The target is the Gene 59 protein of a Mycobacterium phage.

Target sequence: MGRAAKRTPGYRVQNRKHKRKPCKDCVAQGLPLTRDAKYPGPRCATHHREFKAARSSTSWETRILATYGITAEEYWAIYEFQGGRCYICQRANGKRKRLSVDHDHKTGIVRGLLCTMCNKYILGWARDCIEMLQRAIDYLRKPPAVQVIGERIAPIEADKLRSQT

Starting minibinder sequence: GENLTHEEKADIMQEIAYRRMEANIDQWEAAVRAGKNPAVSEEEIAELREAMRKSREAEPNTDENEDKMYEFIDKFDEYEAKYEAAQ

Backbone model:
């Protein structure tokens, strides 16, 4: 009577390799055991995402405290104060990617919560220069070329407008 | 209009960011067309411009808006890194 089950057609069959254990968290919560653990871990896809989110939140809280000196409670207080959105654009709500804690690099003062575009592609590119930002606003509101030559539609854009009609 | 509301200032700042990003894309496209940067293609440039358009046109205050914005920014950052690495 050899090792008939190990490498015979029956014992290496798909049944053992394709049968998954019930989700650890579904079992612990008393939920219907309709979802198997998803390889390589002990949880179904739903509970695996929840577990990772909880660990990510704890790590993030530790990081913002170490980096910026603010607690999670303080972060969410600032978030609420800003209306649940990036302070500058008023569009990003942090659901896809948490709003970044911004600080003044000269003073170290924590200033607020911004999305990547506003933090990197507005303040970063302007190097926090208030005067430059104000001049850019003035430029867009009252372009100097219009003041000097009146409204002139660039030929390249006129072609685009014509092709659209 | 001499006294801009916070919302109006935010709209202007967003436009400034998009115009600067567009200027970078224009520069990259010119380099690609001149054969100076093999890491980024004209097709990739077109994809990036389309992502920018979708980001700018997405309905404000929706999950779609934030998704489209980060799809554009992530792609912009990816192509910037490829472009810079090939310089």
């Amino acid at each position: 009577m050899g090792r008939a089950a190990k490498r015979t057609p029956g014992y290496r069959v798909q049944n053992r390799k394709h049968k998954r254990k019930p989700c650890k968290d579904c079992v612990a919560q008393g939920l219907p055991l309709t979802r198997d653990a998803k390889y390589p871990g002990p949880r179904c896809a739903t509970h695996h995402r929840e577990f990772k989110a909880a660990r990510s939140s704890t790590s993030w809280e530790t990081r913002i405290l170490a980096t910026y000196g603010i607690t999670a409670e303080e972060y969410w207080a600032i978030y609420e104060f800003q209306g649940g959105r990036c302070y500058i654009c008023q569009r990003a709500n942090g659901k896809r990617k948490r709003l970044s804690v911004d600080h003044d690099h000269k003073t170290g003062i924590v200033r607020g919560l911004l999305c990547t575009m506003c933090n990197k592609y507005i303040l970063g590119w302007a190097r926090d220069c208030i005067e430059m930002l104000q001049r850019a606003i003035d430029y867009l509101r009252k372009p100097p070329a219009v003041q000097v030559i009146g409204e002139r539609i660039a030929p390249i854009e006129a072609d685009k407008l014509r092709s659209q009609t | 209009g001499e006294n801009l509301t916070h919302e109006e200032k935010a709209d202007i700042m967003q436009e400034i960011a998009y115009r600067r990003m567009e200027a970078n894309i224009d520069q990259w496209e010119a380099a690609v067309r001149a054969g100076k940067n093999p890491a980024v293609s004209e097709e990739e440039i077109a994809e990036l411009r389309e992502a920018m358009r979708k980001s700018r046109e997405a309905e404000p205050n929706t999950d779609e808006n934030e998704d489209k914005m980060y799809e554009f920014i992530d792609k912009f950052d990816e192509y910037e890194a490829k472009y810079e690495a090939a310089q």

All structures here were computed, and every effect on binding is a prediction drawn from them, not a measurement.

The first candidate, Gly1→Glu + Ile73→Met, was probably less likely to bind than the start, by the model. The binder's Gly1 backbone had hydrogen-bonded to target Arg141, and Ile73 in helix 3 had rested against target Thr116 and Met117. The candidate could not be placed reliably, so neither substitution could be blamed. The start remained the running best.

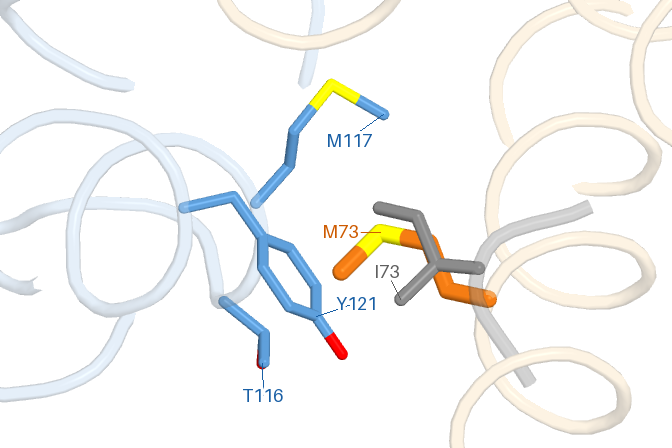
Ile73→Met near target Thr116, Met117 and Tyr121, with the old side chain gray, the new one orange and target residues blue. Each close-up shows one of several predicted models, with close polar atoms joined by dashes; the text follows the consensus of the predictions, so the two can differ.

His6→Asn + Ala17→Leu, both in helix 1, left predicted binding about the same. Asn6 gave up the histidine's contacts with target Tyr87 and Gln90, while the larger Leu17 reached target Tyr121 as well as Met117 and Ile122. A loss and a gain may have cancelled, and neither substitution was kept.

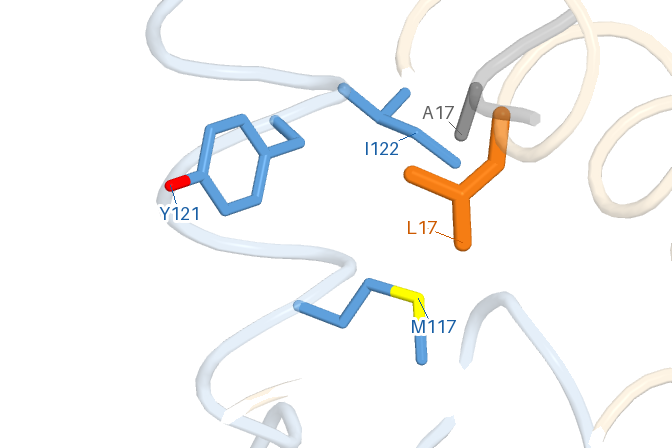
Ala17→Leu beside target Met117, Tyr121 and Ile122.

Asp63→Tyr in helix 3 was predicted to be tolerated, without displacing the running best. A salt bridge to target Lys95 gave way to packing against Lys95 and Arg96, suggesting that a ring laid along these long side chains could stand in for the charge pair.

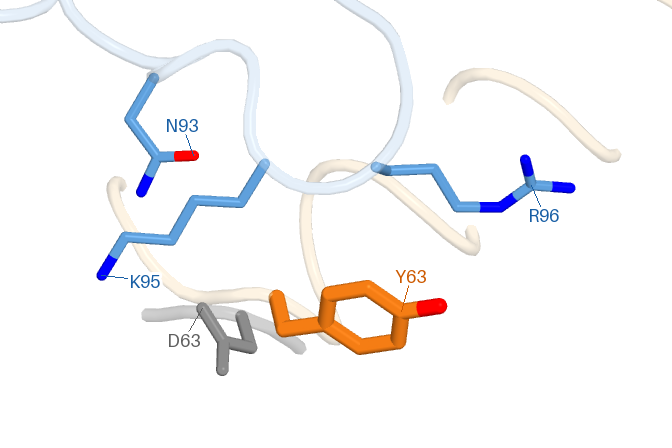
Asp63→Tyr with target Asn93, Lys95 and Arg96.

Ile12→Leu made no real difference to predicted binding and was set aside. This helix 1 side chain shifted from target Ile137 to Leu140 while staying against Arg141, apparently an even exchange of hydrophobic neighbors.

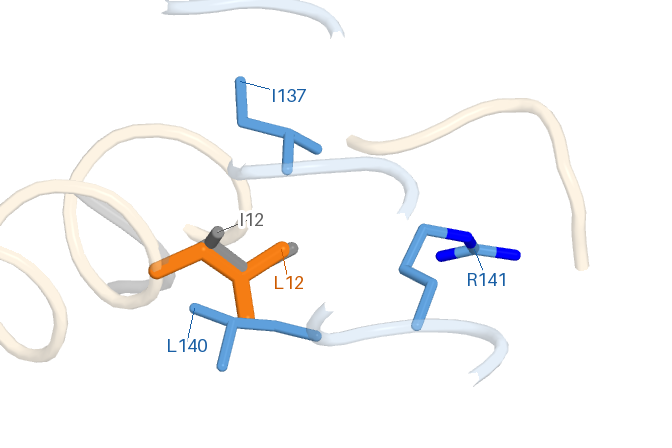
Ile12→Leu near target Ile137, Leu140 and Arg141.

With Asn65→Gln + Tyr70→Thr in helix 3, the candidate was about as likely to bind, by the model. Tyr70 had lain against target Arg96, Lys97 and Thr116 and hydrogen-bonded to the Thr116 backbone, whereas threonine retained only Arg96. The longer Gln65 made fuller contact with target Arg91, which may have compensated. The pair was not carried forward.

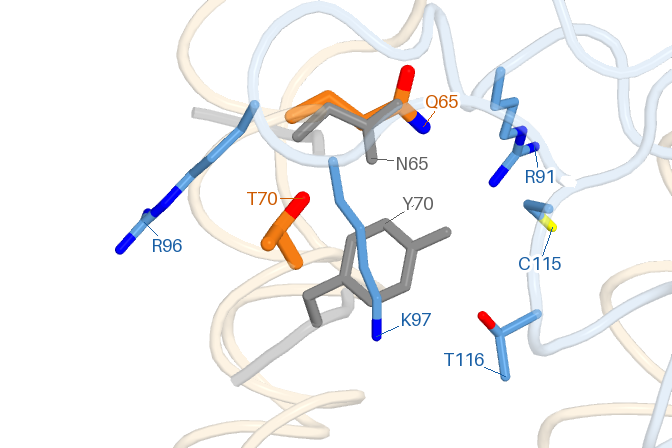
Asn65→Gln + Tyr70→Thr among target Arg91, Arg96, Lys97 and Thr116.

Tyr70→Gly probably weakened predicted binding and was dropped. No dependable bound arrangement emerged. Glycine has no side chain to preserve even threonine's reduced contact and tends to destabilize helices, and either effect could have contributed.

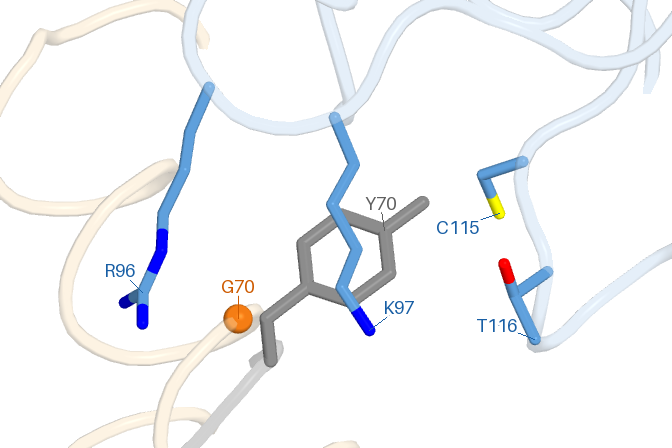
Tyr70→Gly beside target Arg96, Lys97 and Thr116.

Ile12→Val + Glu66→Trp was predicted to be damaging, so the start stayed in place. Glu66 in helix 3 had hydrogen-bonded to the backbone of target Asn93, Gly94 and Lys95, an arrangement that suits a carboxylate and that tryptophan is unlikely to reproduce. However, the new complex was too uncertain to inspect, and the shorter Val12 may also have mattered.

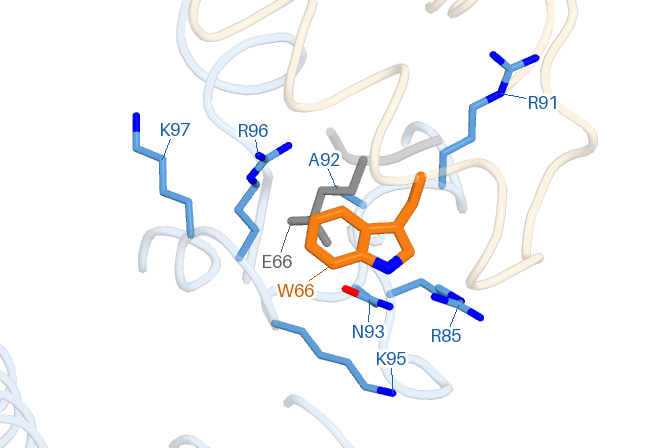
Glu66→Trp at the target loop containing Arg91, Ala92, Asn93, Lys95 and Arg96.

Ala17→Asn left the modeled likelihood of binding roughly unchanged and was not kept. Alanine had touched the hydrophobic target residues Met117 and Ile122. The binder's position with the polar replacement was uncertain, so contacts could not explain the result.

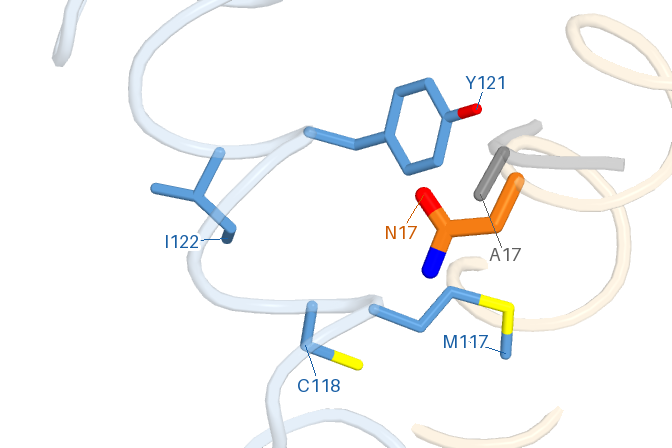
Ala17→Asn near target Met117, Cys118, Tyr121 and Ile122.

Asn61→Gly + Glu71→Asp gave stronger predicted binding and became the running best. Both original residues had only grazed the target. Gly61, in the loop before helix 3, now made a backbone hydrogen bond to target Arg85, while Asp71 and the binder's unchanged Asp74 formed salt bridges with target Arg96. Glycine's flexibility and a better-placed acid were both plausible causes, though neither was tested alone.

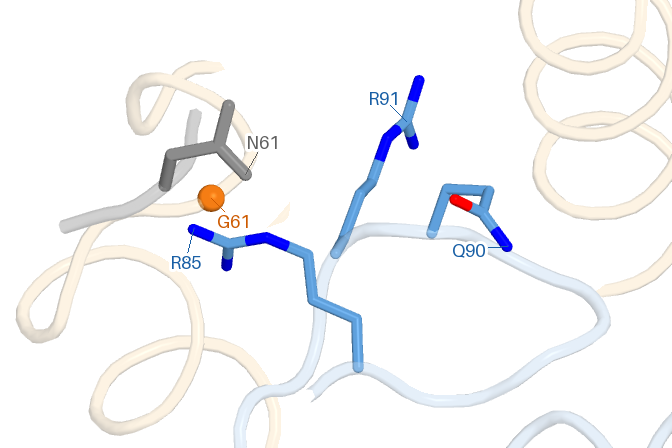
Asn61→Gly with target Arg85, Gln90 and Arg91.

Arg20→Gly + Tyr70→Asp was less likely to bind than this new running best, by the model, and was discarded. Gly20 in helix 1 lost most of the arginine's contact with target Trp125, and Asp70 retained only target Arg96. The bond from binder Gly61 to target Arg85 also vanished. Since Thr70 had been tolerated with similarly reduced contacts, the missing tyrosine ring may not have been the whole cause.

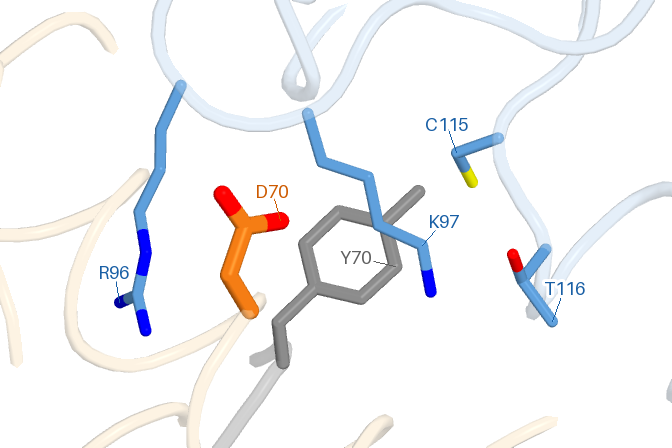
Tyr70→Asp beside target Arg96, Lys97 and Thr116.

Ala10→Val in helix 1 was predicted to be advantageous and was carried forward. Valine held the contact with target Cys89 and added Arg91, and the binder's nearby His6 gained hydrogen bonds to the backbone of target Ile88 and Cys89. A little more hydrophobic bulk seemed to improve the fit against this loop, although some contacts with target Ile137 and Arg141 were lost.

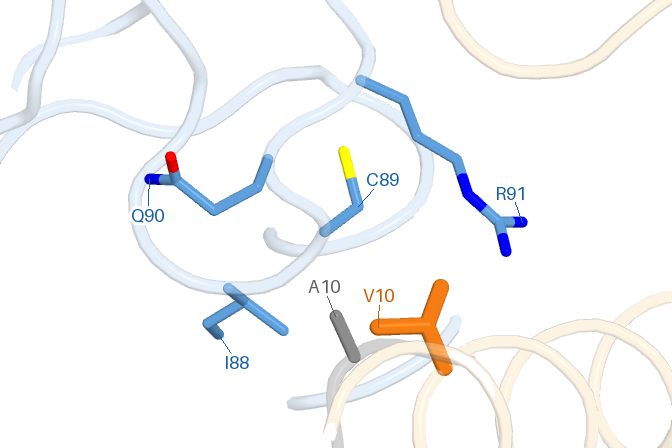
Ala10→Val near target Ile88, Cys89, Gln90 and Arg91.

With Met21→Phe + Asp77→Glu, predicted binding was stronger, and both substitutions joined the running best. Phe21 in helix 1 kept target Met117 and Tyr121 as neighbors and also reached Trp125, setting a ring against a largely aromatic patch. Glu77 in helix 3 preserved the salt bridge to target Lys120 and the hydrogen bond to Tyr121, and its longer side chain also lay against that tyrosine. Either or both could have supplied the gain.

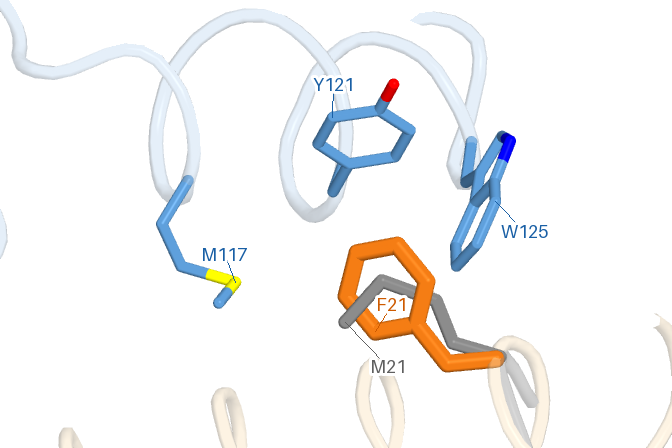
Met21→Phe with target Met117, Tyr121 and Trp125.

Tyr18→Phe + Glu66→Trp was far less likely to bind, by the model, and was rejected. Phe18 in helix 1 touched target Met117 as tyrosine had. Trp66 spread across target Cys89, Arg91, Ala92, Cys115 and Met117 and bonded to the Arg91 backbone, but forfeited the glutamate's hydrogen bonds to the backbone from Asn93 to Lys95. The links from binder Gly61 to target Arg85 and from binder Asp63 to target Lys95 went too. Both candidates containing Trp66 fared poorly, which suggested that extra packing could not replace these polar contacts, although the substitution was never isolated.

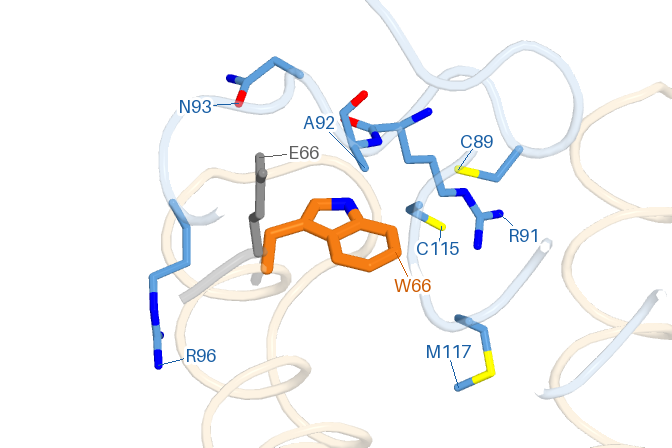
Glu66→Trp among target Cys89, Arg91, Ala92, Asn93, Cys115 and Met117.

His6→Pro was predicted to be tolerated but was not adopted. Proline abandoned the hydrogen bond to the target Ile88 backbone and the contacts with Cys89 and Gln90, while binder Arg20 gained a bond to the target Trp125 backbone. Together with the earlier Asn6 result, this suggested that the histidine's contacts were dispensable.

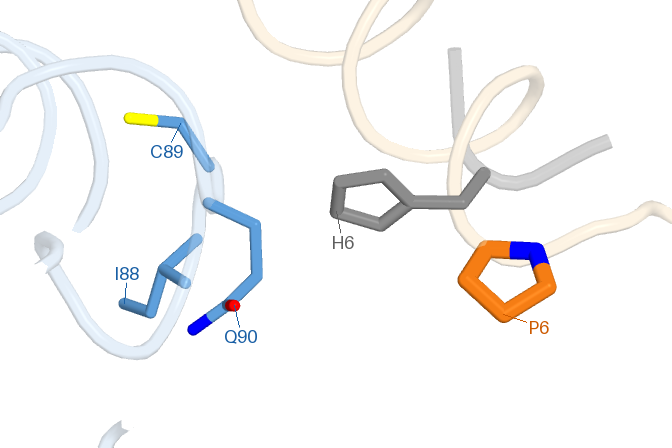
His6→Pro beside target Ile88, Cys89 and Gln90.

After Glu7→Ser in helix 1, predicted binding held level and the running best stood. Hydrogen bonds to target Arg91 replaced a salt bridge with the same residue, so either kind of polar partner appeared to serve.

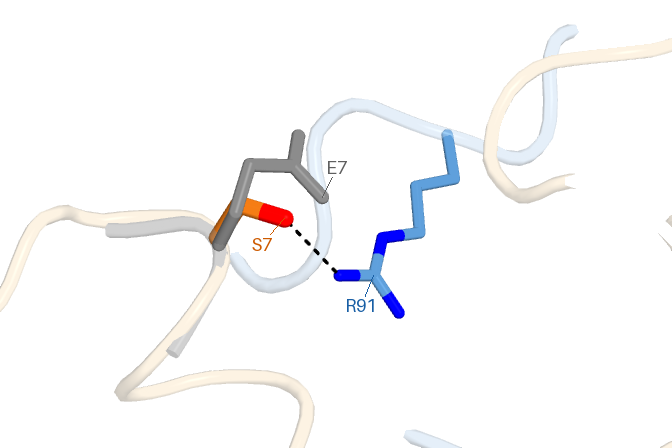
Glu7→Ser next to target Arg91.

Met13→Leu made predicted binding slightly stronger and was retained. This helix 1 position stayed against target Ile122 and regained Ile137, a contact lost when Val10 was introduced. The branched leucine may have fitted between the two isoleucines a little more snugly than the flexible methionine.

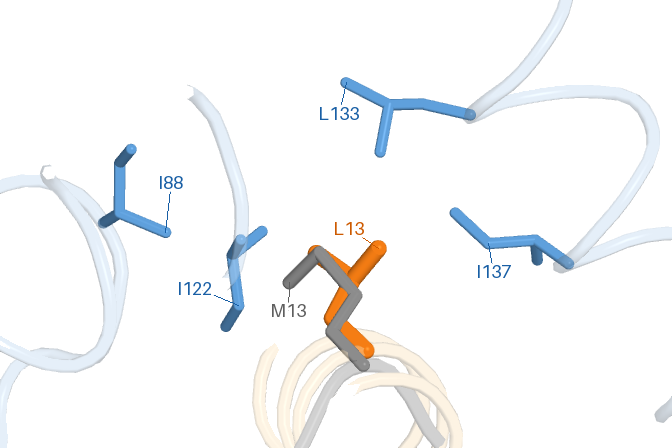
Met13→Leu among target Ile88, Ile122, Leu133 and Ile137.

Gln14→Phe, also in helix 1, was about as likely to bind as the running best, by the model, and was left out. It exchanged a hydrogen bond to target Arg91 for contact with Cys89, Met117, Cys118 and Ile122. Binder Ile73 and Glu77 meanwhile lost their packing against target Tyr121, which may have offset the added hydrophobic contact.

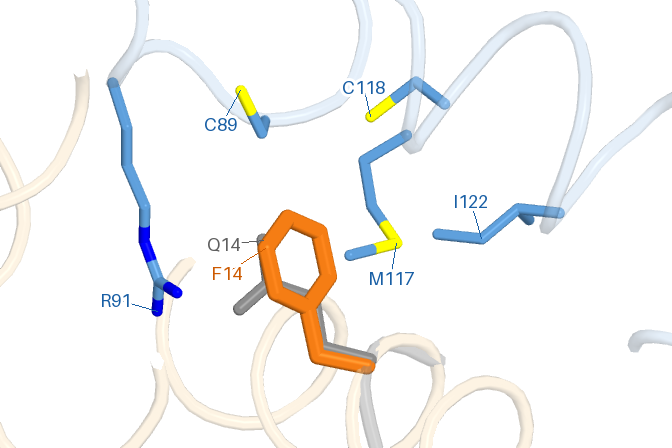
Gln14→Phe near target Cys89, Arg91, Met117, Cys118 and Ile122.

The best design overall carried Ala10→Val + Met13→Leu + Met21→Phe + Asn61→Gly + Glu71→Asp + Asp77→Glu. By the model, it was far more likely to bind than the start, and its interface was predicted with confidence.

Final sequence: GENLTHEEKVDILQEIAYRRFEANIDQWEAAVRAGKNPAVSEEEIAELREAMRKSREAEPGTDENEDKMYDFIDKFEEYEAKYEAAQ

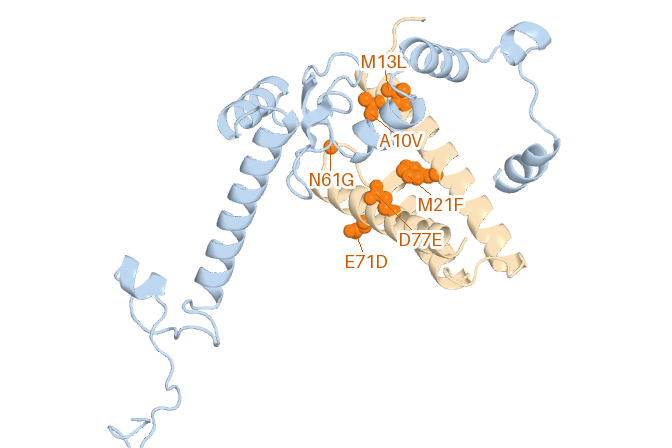
The whole final complex, with the target pale blue, the binder pale orange and the side chains that differ from the start as orange spheres.

The predictions favored a binder whose helix 1 presented hydrophobic side chains: valine at position 10 against target Cys89 and Arg91, leucine at 13 against target Ile122 and Ile137, and phenylalanine at 21 against target Met117, Tyr121 and Trp125. On helix 3 they favored acids, with Glu66 bonding to the target backbone from Asn93 to Arg96, aspartates at 67, 71 and 74 around target Arg96, and Glu77 meeting target Lys120 and Tyr121. Glycine at 61 offered a backbone bond to target Arg85. Of the retained substitutions, only Val10 and Leu13 were assessed singly, so the others are best kept in their pairs.

Binder positions 6, 7, 14, 17 and 63 accepted the alternatives tried with little predicted effect, as did position 12 with leucine. The predictions argued against tryptophan at 66, against removing Arg20 and Tyr70 together, and less firmly against glycine at 70 and the pairing of Glu1 with Met73. Added bulk was not enough in itself: the model preferred modest gains in hydrophobic fit that left the polar contacts with the target's basic loop intact.